Single substitutions in a minibinder against an Imm45 family immunity protein

The target is an Imm45 family immunity protein from Herbaspirillum, or possibly one domain of it.

Target sequence: MDSDSHEKSLMSWQKLLTADLEEIAAGSVFRVKAQWPYEEFVDLMLVYLPGENTLHALIVCTGMKAGRVLVKLPLASDCGGRAISKDWIVENWNEWIYPDSLIADVLVTRRYEVSF

The binder is a largely helical miniprotein of 88 residues.

Starting sequence: SAELEEMLRNFKEGKRVLEAYARENGVDDAPMRNALGLISAQVEKLENGGKPTRAALREFMRAAYKAAPDEVVDRVELAMFPDNAVIL

Folding the sequences together gives this model.
């Protein structure tokens, strides 16, 4: 248990479906099992990107499409505080994000952790 | 609508990019004919006032990656979707 105290300073990947979260804050990253022509996994970051009828977007973080916008999410996804509703994105994952992915396989983390 | 007219303009540009690649490199195989057929169908749908579905666009993107180098397909996608540049 003492090693858990040391490890608690690092964020870890959780399954989206079972994560103990009601909201997903901007800066959070989804890791998604992908299919050809993409890599085995693709990472998508939630960003606060206000625009017409949208407040949040997902951008691609990894692979050949890194740096590009995947989708601008509708206002219905927003729950304030630069966050989206977990229930919303779970219920709308296949329609809005990645139709061919299995929501049960989606991982989420609050932020990338980098050691220097 | 103004949205559909802009989308039509962008899709025609994406189609033109792919056609230019095919012409410049002498590519006229089955994968290229399929990819060009799919984008042409979406252009025709837009000309008739319909909006492409994400599923149809995904089908095109996968066909384009089978038909042309990744760099060319990236340029096609950027032409078609200047604000939302990725279809997974």
């Amino acid at each position: 248990m003492d090693s858990d105290s040391h490890e608690k300073s690092l964020m870890s990947w959780q399954k989206l479906l079972t994560a103990d979260l009601e909201e997903i804050a901007a800066g959070s990253v989804f890791r998604v099992k992908a299919q050809w022509p993409y890599e085995e996994f693709v990472d998508l970051m939630l960003v606060y990107l206000p625009g017409e009828n949208t407040l949040h977007a997902l951008i691609v973080c990894t692979g050949m499409k890194a740096g590009r916008v995947l989708v601008k999410l509708p206002l219905a996804s927003d729950c304030g505080g630069r966050a989206i509703s977990k229930d919303w994105i779970v219920e709308n994952w296949n329609e809005w994000i990645y139709p061919d992915s299995l929501i049960a396989d989606v991982l989420v983390t609050r932020r990338y952790e980098v050691s220097f | 609508s103004a949205e559909l007219e802009e989308m039509l303009r962008n899709f025609k540009e994406g189609k033109r990019v792919l056609e230019a690649y095919a012409r410049e490199n002498g590519v006229d195989d089955a994968p290229m004919r399929n990819a060009l057929g799919l984008i042409s169908a979406q252009v025709e749908k837009l000309e008739n006032g319909g909006k492409p579905t994400r599923a149809a666009l995904r089908e095109f993107m996968r066909a384009a990656y089978k038909a042309a180098p990744d760099e060319v397909v990236d340029r096609v996608e950027l032409a078609m979707f200047p604000d939302n540049a990725v279809i997974l």

The site on the target includes loop residues W36, P37 and Y38, a stretch running from M64 and K65 into a strand that carries R68, V69 and L70, and another loop bearing Y98, P99 and D100. The binder meets it with its third and fourth helices and its C-terminal tail.

All structures and effects described here are computed rather than measured, with each outcome resting on an assessment of a predicted interface. Each step makes one substitution in the incumbent, the best binder design so far.

Step 1 is D70P, in helix 4, where the original aspartate only grazes the target's M64. When D70P is modelled, the complex is predicted to be stabilized, and the variant becomes the incumbent. The proline makes no lasting contact with the target, and the binder's Y65 stops resting against target K65. These contacts do not explain the gain, though proline may help set the start of the helix.

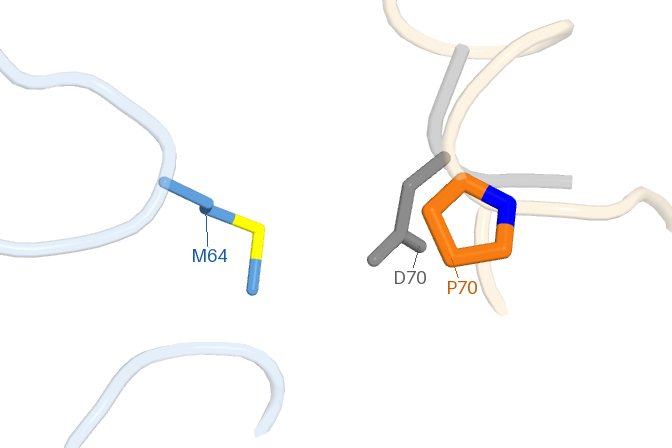
D70P beside target M64, with the old side chain in gray, the new one in orange and the target in blue. In every panel, a dashed line is a polar contact in that particular model; the discussion ignores those that don't recur across predictions.

Step 2 makes A85T in the tail, where the alanine has a backbone hydrogen bond to target R68. The variant, modelled in complex with the target, is seemingly no different as a binder, so the incumbent stays. Threonine keeps the same bond, which probably asks little of the side chain.

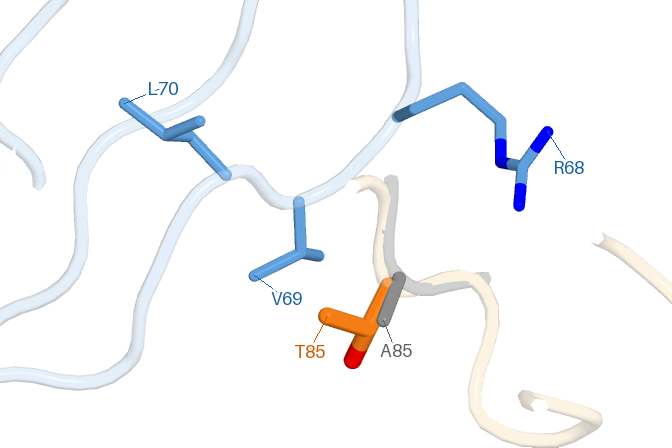
A85T with target residues R68, V69 and L70.

Step 3, N48R, replaces a helix 2 asparagine that has no regular contact with the target. In this variant, the binder's predicted hold is about the same, and the substitution is set aside. The arginine does not engage the target either, so its charge presumably goes unused.

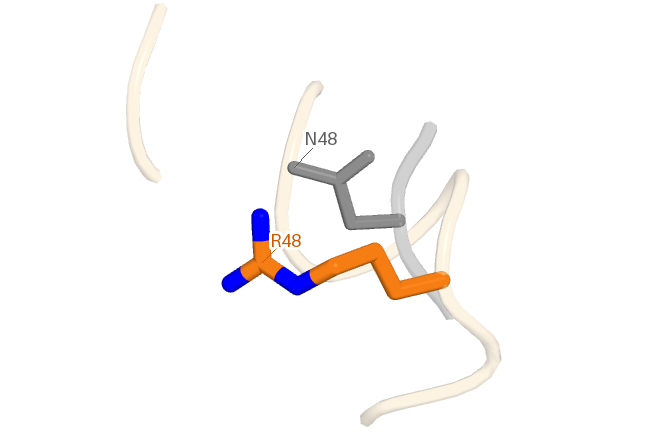
N48R, with no target residue near enough to be drawn.

Step 4 is R58S, in helix 3, where the arginine lies against target P99. Modelling predicts a more stable complex, and R58S joins D70P in the incumbent. Serine still touches P99, while the binder's R54 now settles against target W96, I97 and P99. Target K65 loses a hydrogen bond from binder Y65 and a salt bridge from binder D74. A plausible reading is that the small serine makes room for R54, one helical turn away, and that this outweighs the losses.

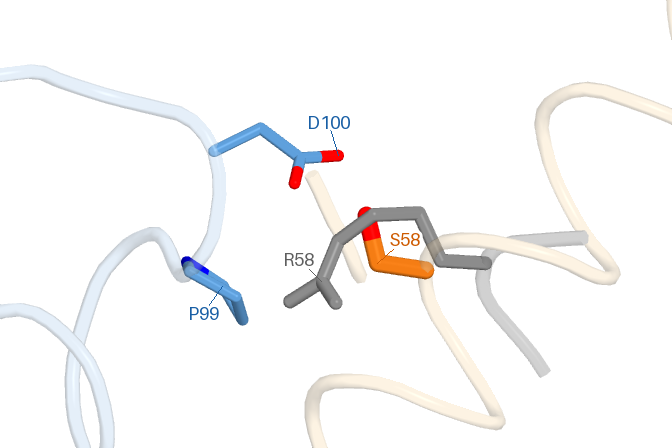
R58S with target residues P99 and D100.

Step 5 tries R54V. Besides lying against target W96, I97 and P99, this arginine hydrogen-bonds to the target backbone at L70 and W96. The modelled variant is seemingly a weaker binder and is not kept. Valine retains only the P99 contact, probably because it is too short to span the patch and its side chain cannot donate hydrogen bonds.

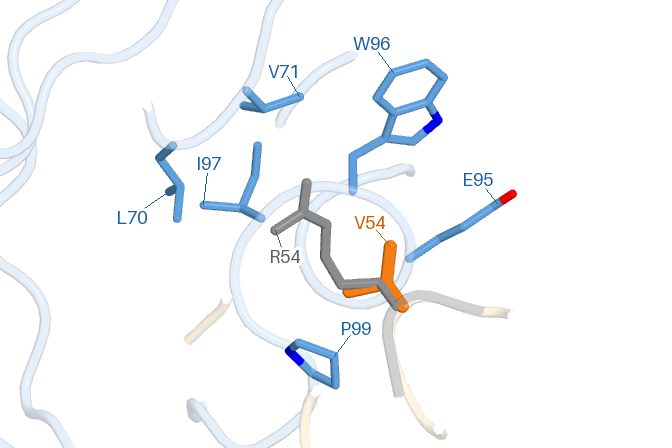
R54V with target residues including L70, W96, I97 and P99.

Step 6 is V86K, in the tail. The valine nestles against target K65, R68 and L70, and its backbone pairs with that of target V69. In the V86K variant, the binder's predicted hold is far weaker, and valine stays. The prediction gives no reliable arrangement of the complex, so new contacts cannot be read. A long, charged lysine likely fits poorly in a snug spot flanked by two positive target residues.

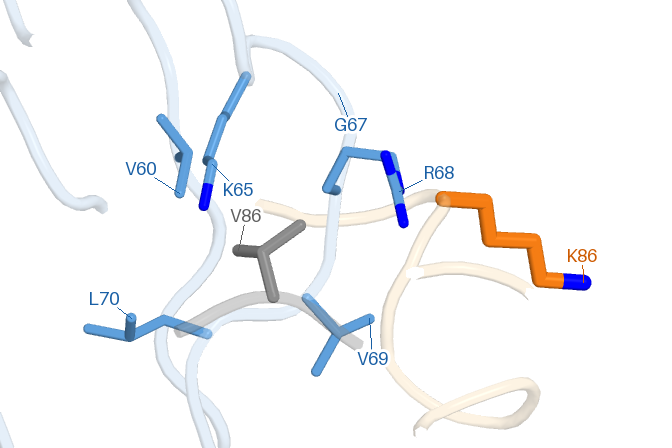
V86K laid onto the earlier design's pose, with target residues including K65, R68, V69 and L70.

Step 7, I87V, shortens a tail residue that makes backbone hydrogen bonds to target Y38 and K65. When it is modelled, the complex is essentially unaffected, and the incumbent stands. Valine keeps the Y38 bond and loses the one to K65, which instead gains a hydrogen bond from binder Y65 and a salt bridge from binder D74. These changes may roughly cancel.

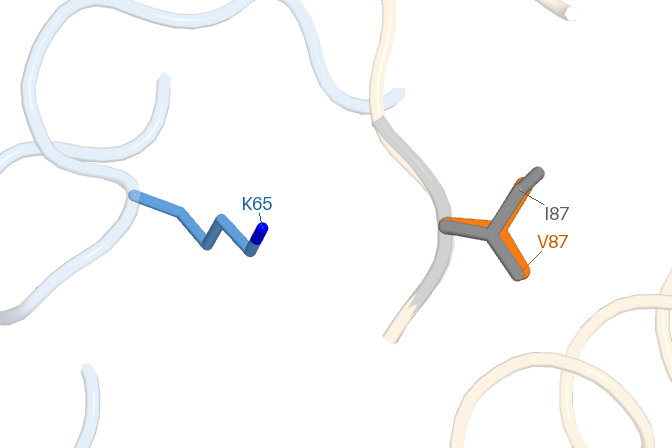
I87V beside target K65.

Step 8 makes E77R in helix 4, where the glutamate forms a salt bridge with target K65. The modelled variant appears to be a much weaker binder and is discarded. No dependable binding geometry emerges. The likely cause is that reversing the charge turns attraction into repulsion next to target K65 and R68.

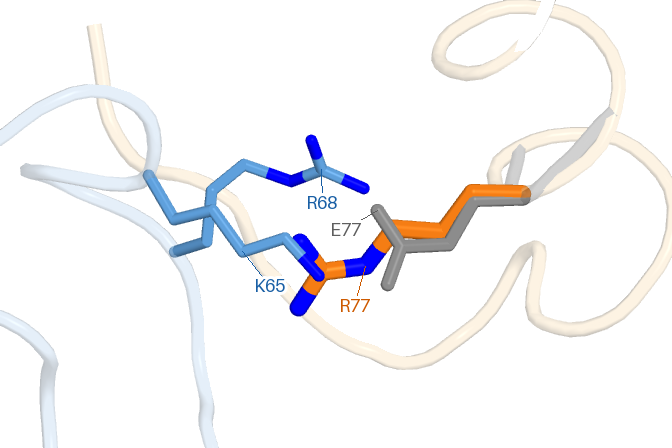
E77R superimposed on the earlier design's pose, with target K65 and R68.

Step 9 is L88K, at the binder's C-terminus, where leucine sits against target Y38, L70 and Y98. The binder's computed hold is far weaker in this variant, so leucine remains. The variant cannot be placed on the target with confidence. Two aromatic rings and a leucine make a hydrophobic pocket, where burying a charge is probably costly.

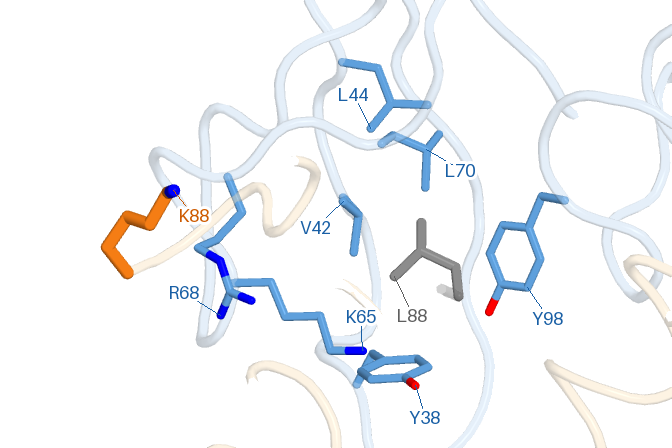
L88K laid onto the earlier design's pose, with target residues including Y38, V42, L44, L70 and Y98.

Step 10 makes A85T in the present incumbent, whose alanine still has its backbone hydrogen bond to target R68. The modelled complex is stabilized, and A85T is carried forward with D70P and R58S. The threonine only brushes target R68, V69 and L70, which does not account for the gain. The background differs from that of step 2 only by R58S, so the effect may depend on that substitution, or may partly reflect variation between predictions.

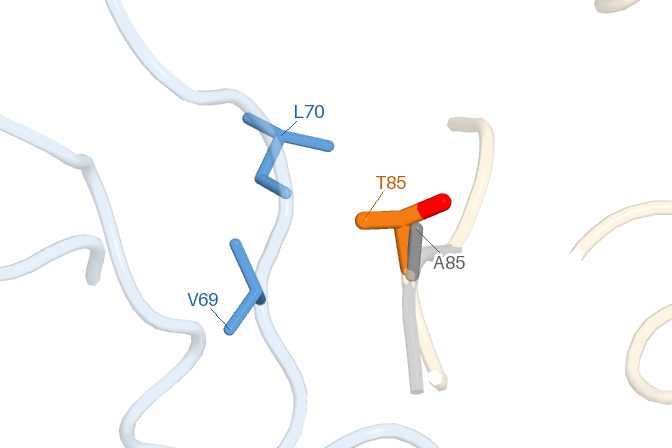
A85T with target residues V69 and L70.

Step 11, S40D, changes a helix 2 serine that makes no persistent contact with the target. Modelled in the complex, the variant seems no different as a binder and is not adopted. Aspartate also finds no partner, as might be expected away from the interface.

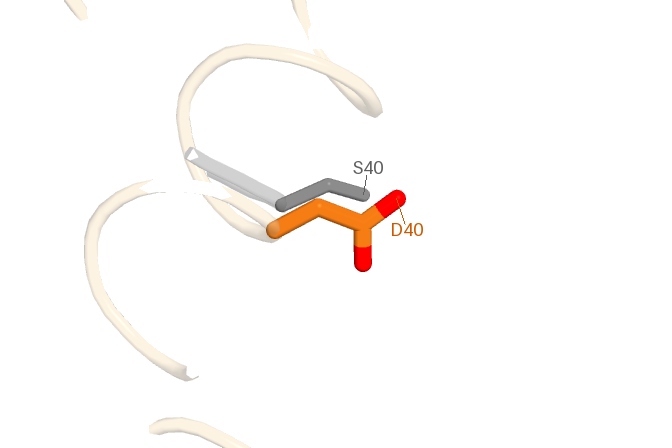
S40D, with no target residue close enough to show.

Step 12 is R62N, in helix 3, where the arginine forms a salt bridge with target D100. In this variant, the predicted hold on the target is little changed, and arginine stays. Asparagine hydrogen-bonds to the same aspartate, suggesting that a neutral polar partner serves about as well as a charged one here.

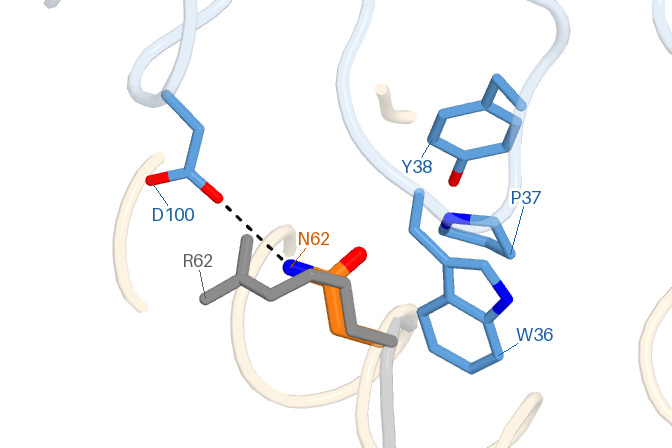
R62N with target residues W36, P37, Y38 and D100.

Step 13 tries I87L, replacing the isoleucine that has backbone hydrogen bonds to target Y38 and K65. When I87L is modelled, the complex is destabilized, so the incumbent is retained. Both bonds survive, leaving the loss unexplained by contacts. Isoleucine and valine both branch at the beta carbon and leucine does not, so that branching may help keep the tail extended.

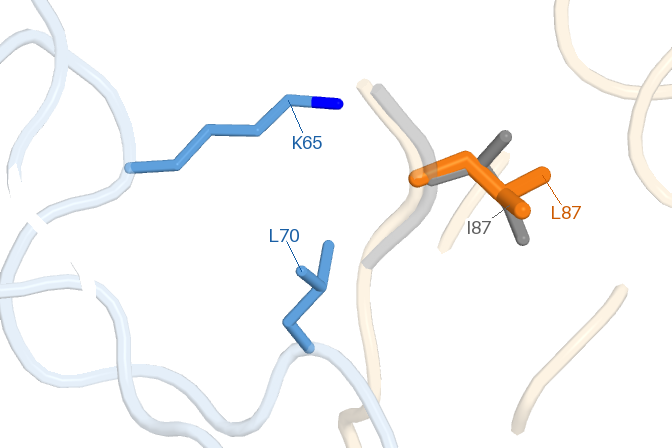
I87L with target residues K65 and L70.

Step 14 is R54E. The arginine bonds to the target backbone at L70 and W96 and stretches over target W96, I97 and P99. The modelled variant is seemingly a far weaker binder and is dropped. It has no trustworthy docked position. Like valine, glutamate lacks arginine's reach and hydrogen-bond donors, and its negative charge may also be repelled by backbone carbonyl oxygens, which would fit the larger loss.

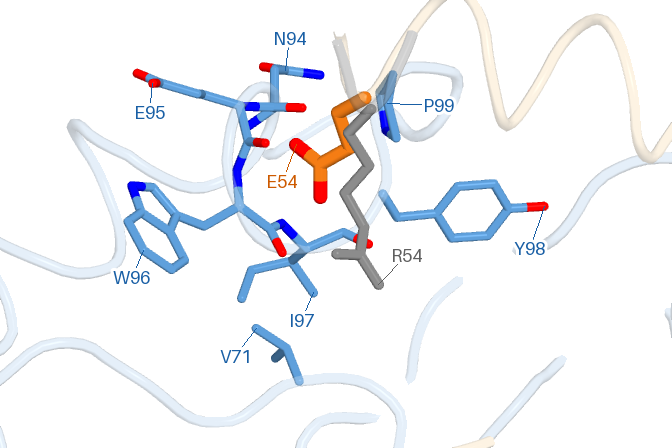
R54E overlaid on the earlier design's pose, with target residues including E95, W96, I97 and P99.

Step 15 makes K66F in helix 3, where the lysine leans on target W36. The binder's predicted hold is about the same, and lysine is kept. Phenylalanine rests on the same tryptophan, and its ring apparently offers no more than the lysine's hydrocarbon stem.

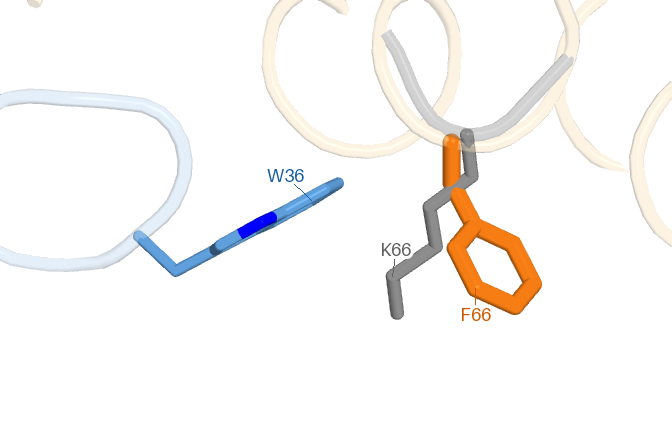
K66F beside target W36.

Step 16, Y65Q, replaces a helix 3 tyrosine that fits against target W36, P37, Y38 and M64. The modelled complex is greatly destabilized, and tyrosine stays. Glutamine touches only W36 and P37, and a new hydrogen bond from binder S58 to target D100 does not make up the difference. The broad ring probably covers this nonpolar surface in a way that a slim polar side chain cannot.

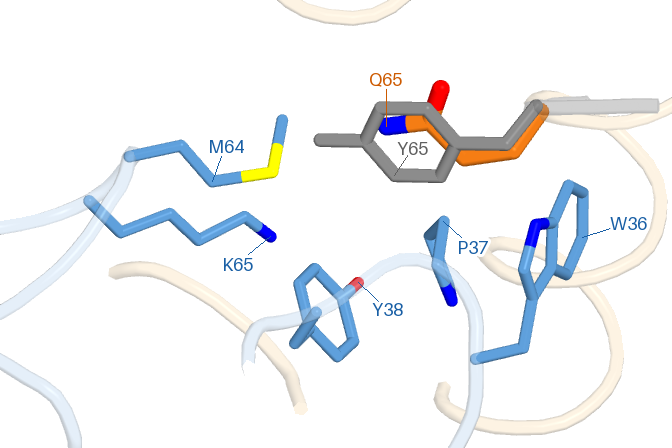
Y65Q with target residues W36, P37, Y38, M64 and K65.

Step 17 is K66R, again replacing the lysine that lies on target W36. Modelled with the target, the variant seems neither stronger nor weaker, and the incumbent stands. Arginine keeps the W36 contact, and binder S58 gains a hydrogen bond to target D100. Lysine, phenylalanine and arginine may all simply offer enough surface to meet the tryptophan.

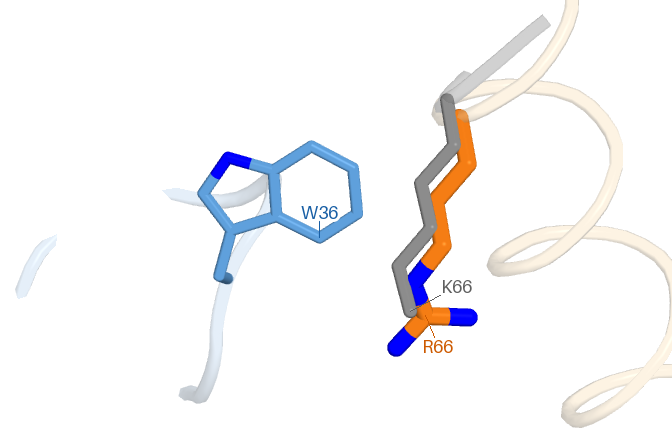
K66R beside target W36.

Step 18 makes L88S, at the leucine seated among target Y38, L70 and Y98. In this variant, the binder's predicted hold is far weaker, and the substitution is rejected. Serine leaves the pocket and only skims target W96. Binder V86 also loses its contacts with target K65 and R68 and its backbone pairing with V69, although binder S58 gains a hydrogen bond to target D100 and binder E77 comes to rest against target R68. Together with L88K, this suggests that a hydrophobic residue here anchors the tail.

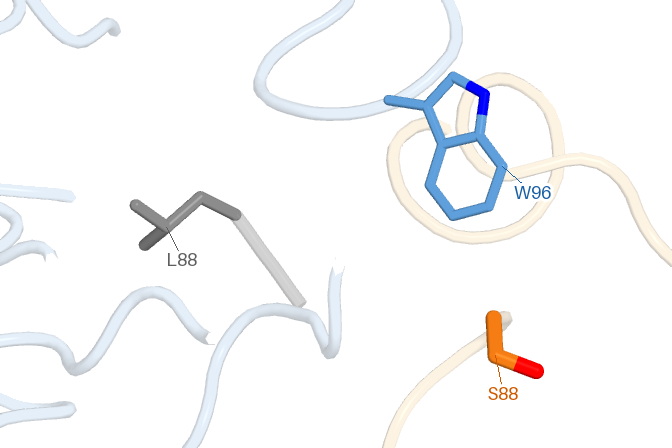
L88S with the old binder laid onto the new pose, showing target W96.

The best design of the series carries D70P, R58S and A85T. It is predicted to bind far better than the starting design, and its interface is modelled with confidence.

Final sequence: SAELEEMLRNFKEGKRVLEAYARENGVDDAPMRNALGLISAQVEKLENGGKPTRAALSEFMRAAYKAAPPEVVDRVELAMFPDNTVIL

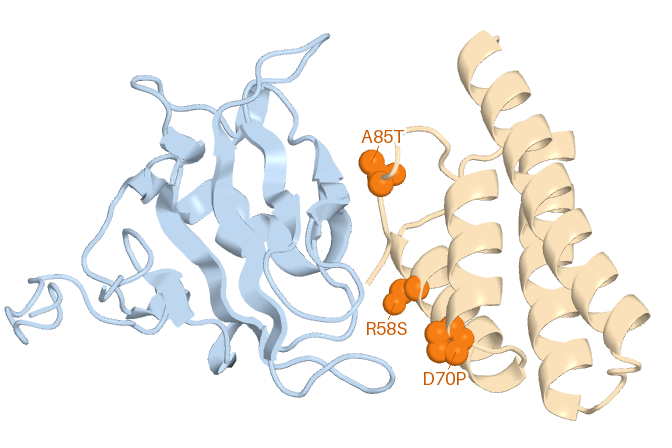
The whole final complex, with the target in pale blue, the binder in pale orange and the side chains changed by D70P, R58S and A85T as orange spheres.

The predictions favor a binder with three nonpolar anchors: an aromatic ring at position 65 across target W36, P37, Y38 and M64, a compact hydrophobic residue at 86 where the tail pairs with the target strand, and a leucine at 88 among target Y38, L70 and Y98. They also favor an acid at binder position 77, facing target K65 and R68, and an arginine at 54 reaching the target backbone at L70 and W96, with a small residue nearby at 58. A beta-branched residue is preferred at binder position 87, and proline at 70 and threonine at 85 help in this design for less clear reasons.

Binder positions 62 and 66 tolerate the tested replacements, which preserve contact with target D100 and W36 respectively, and the changes at 40 and 48 make little difference. What the predictions most disfavor is a polar or charged side chain in place of an anchor, or a reversal of charge at binder position 54 or 77.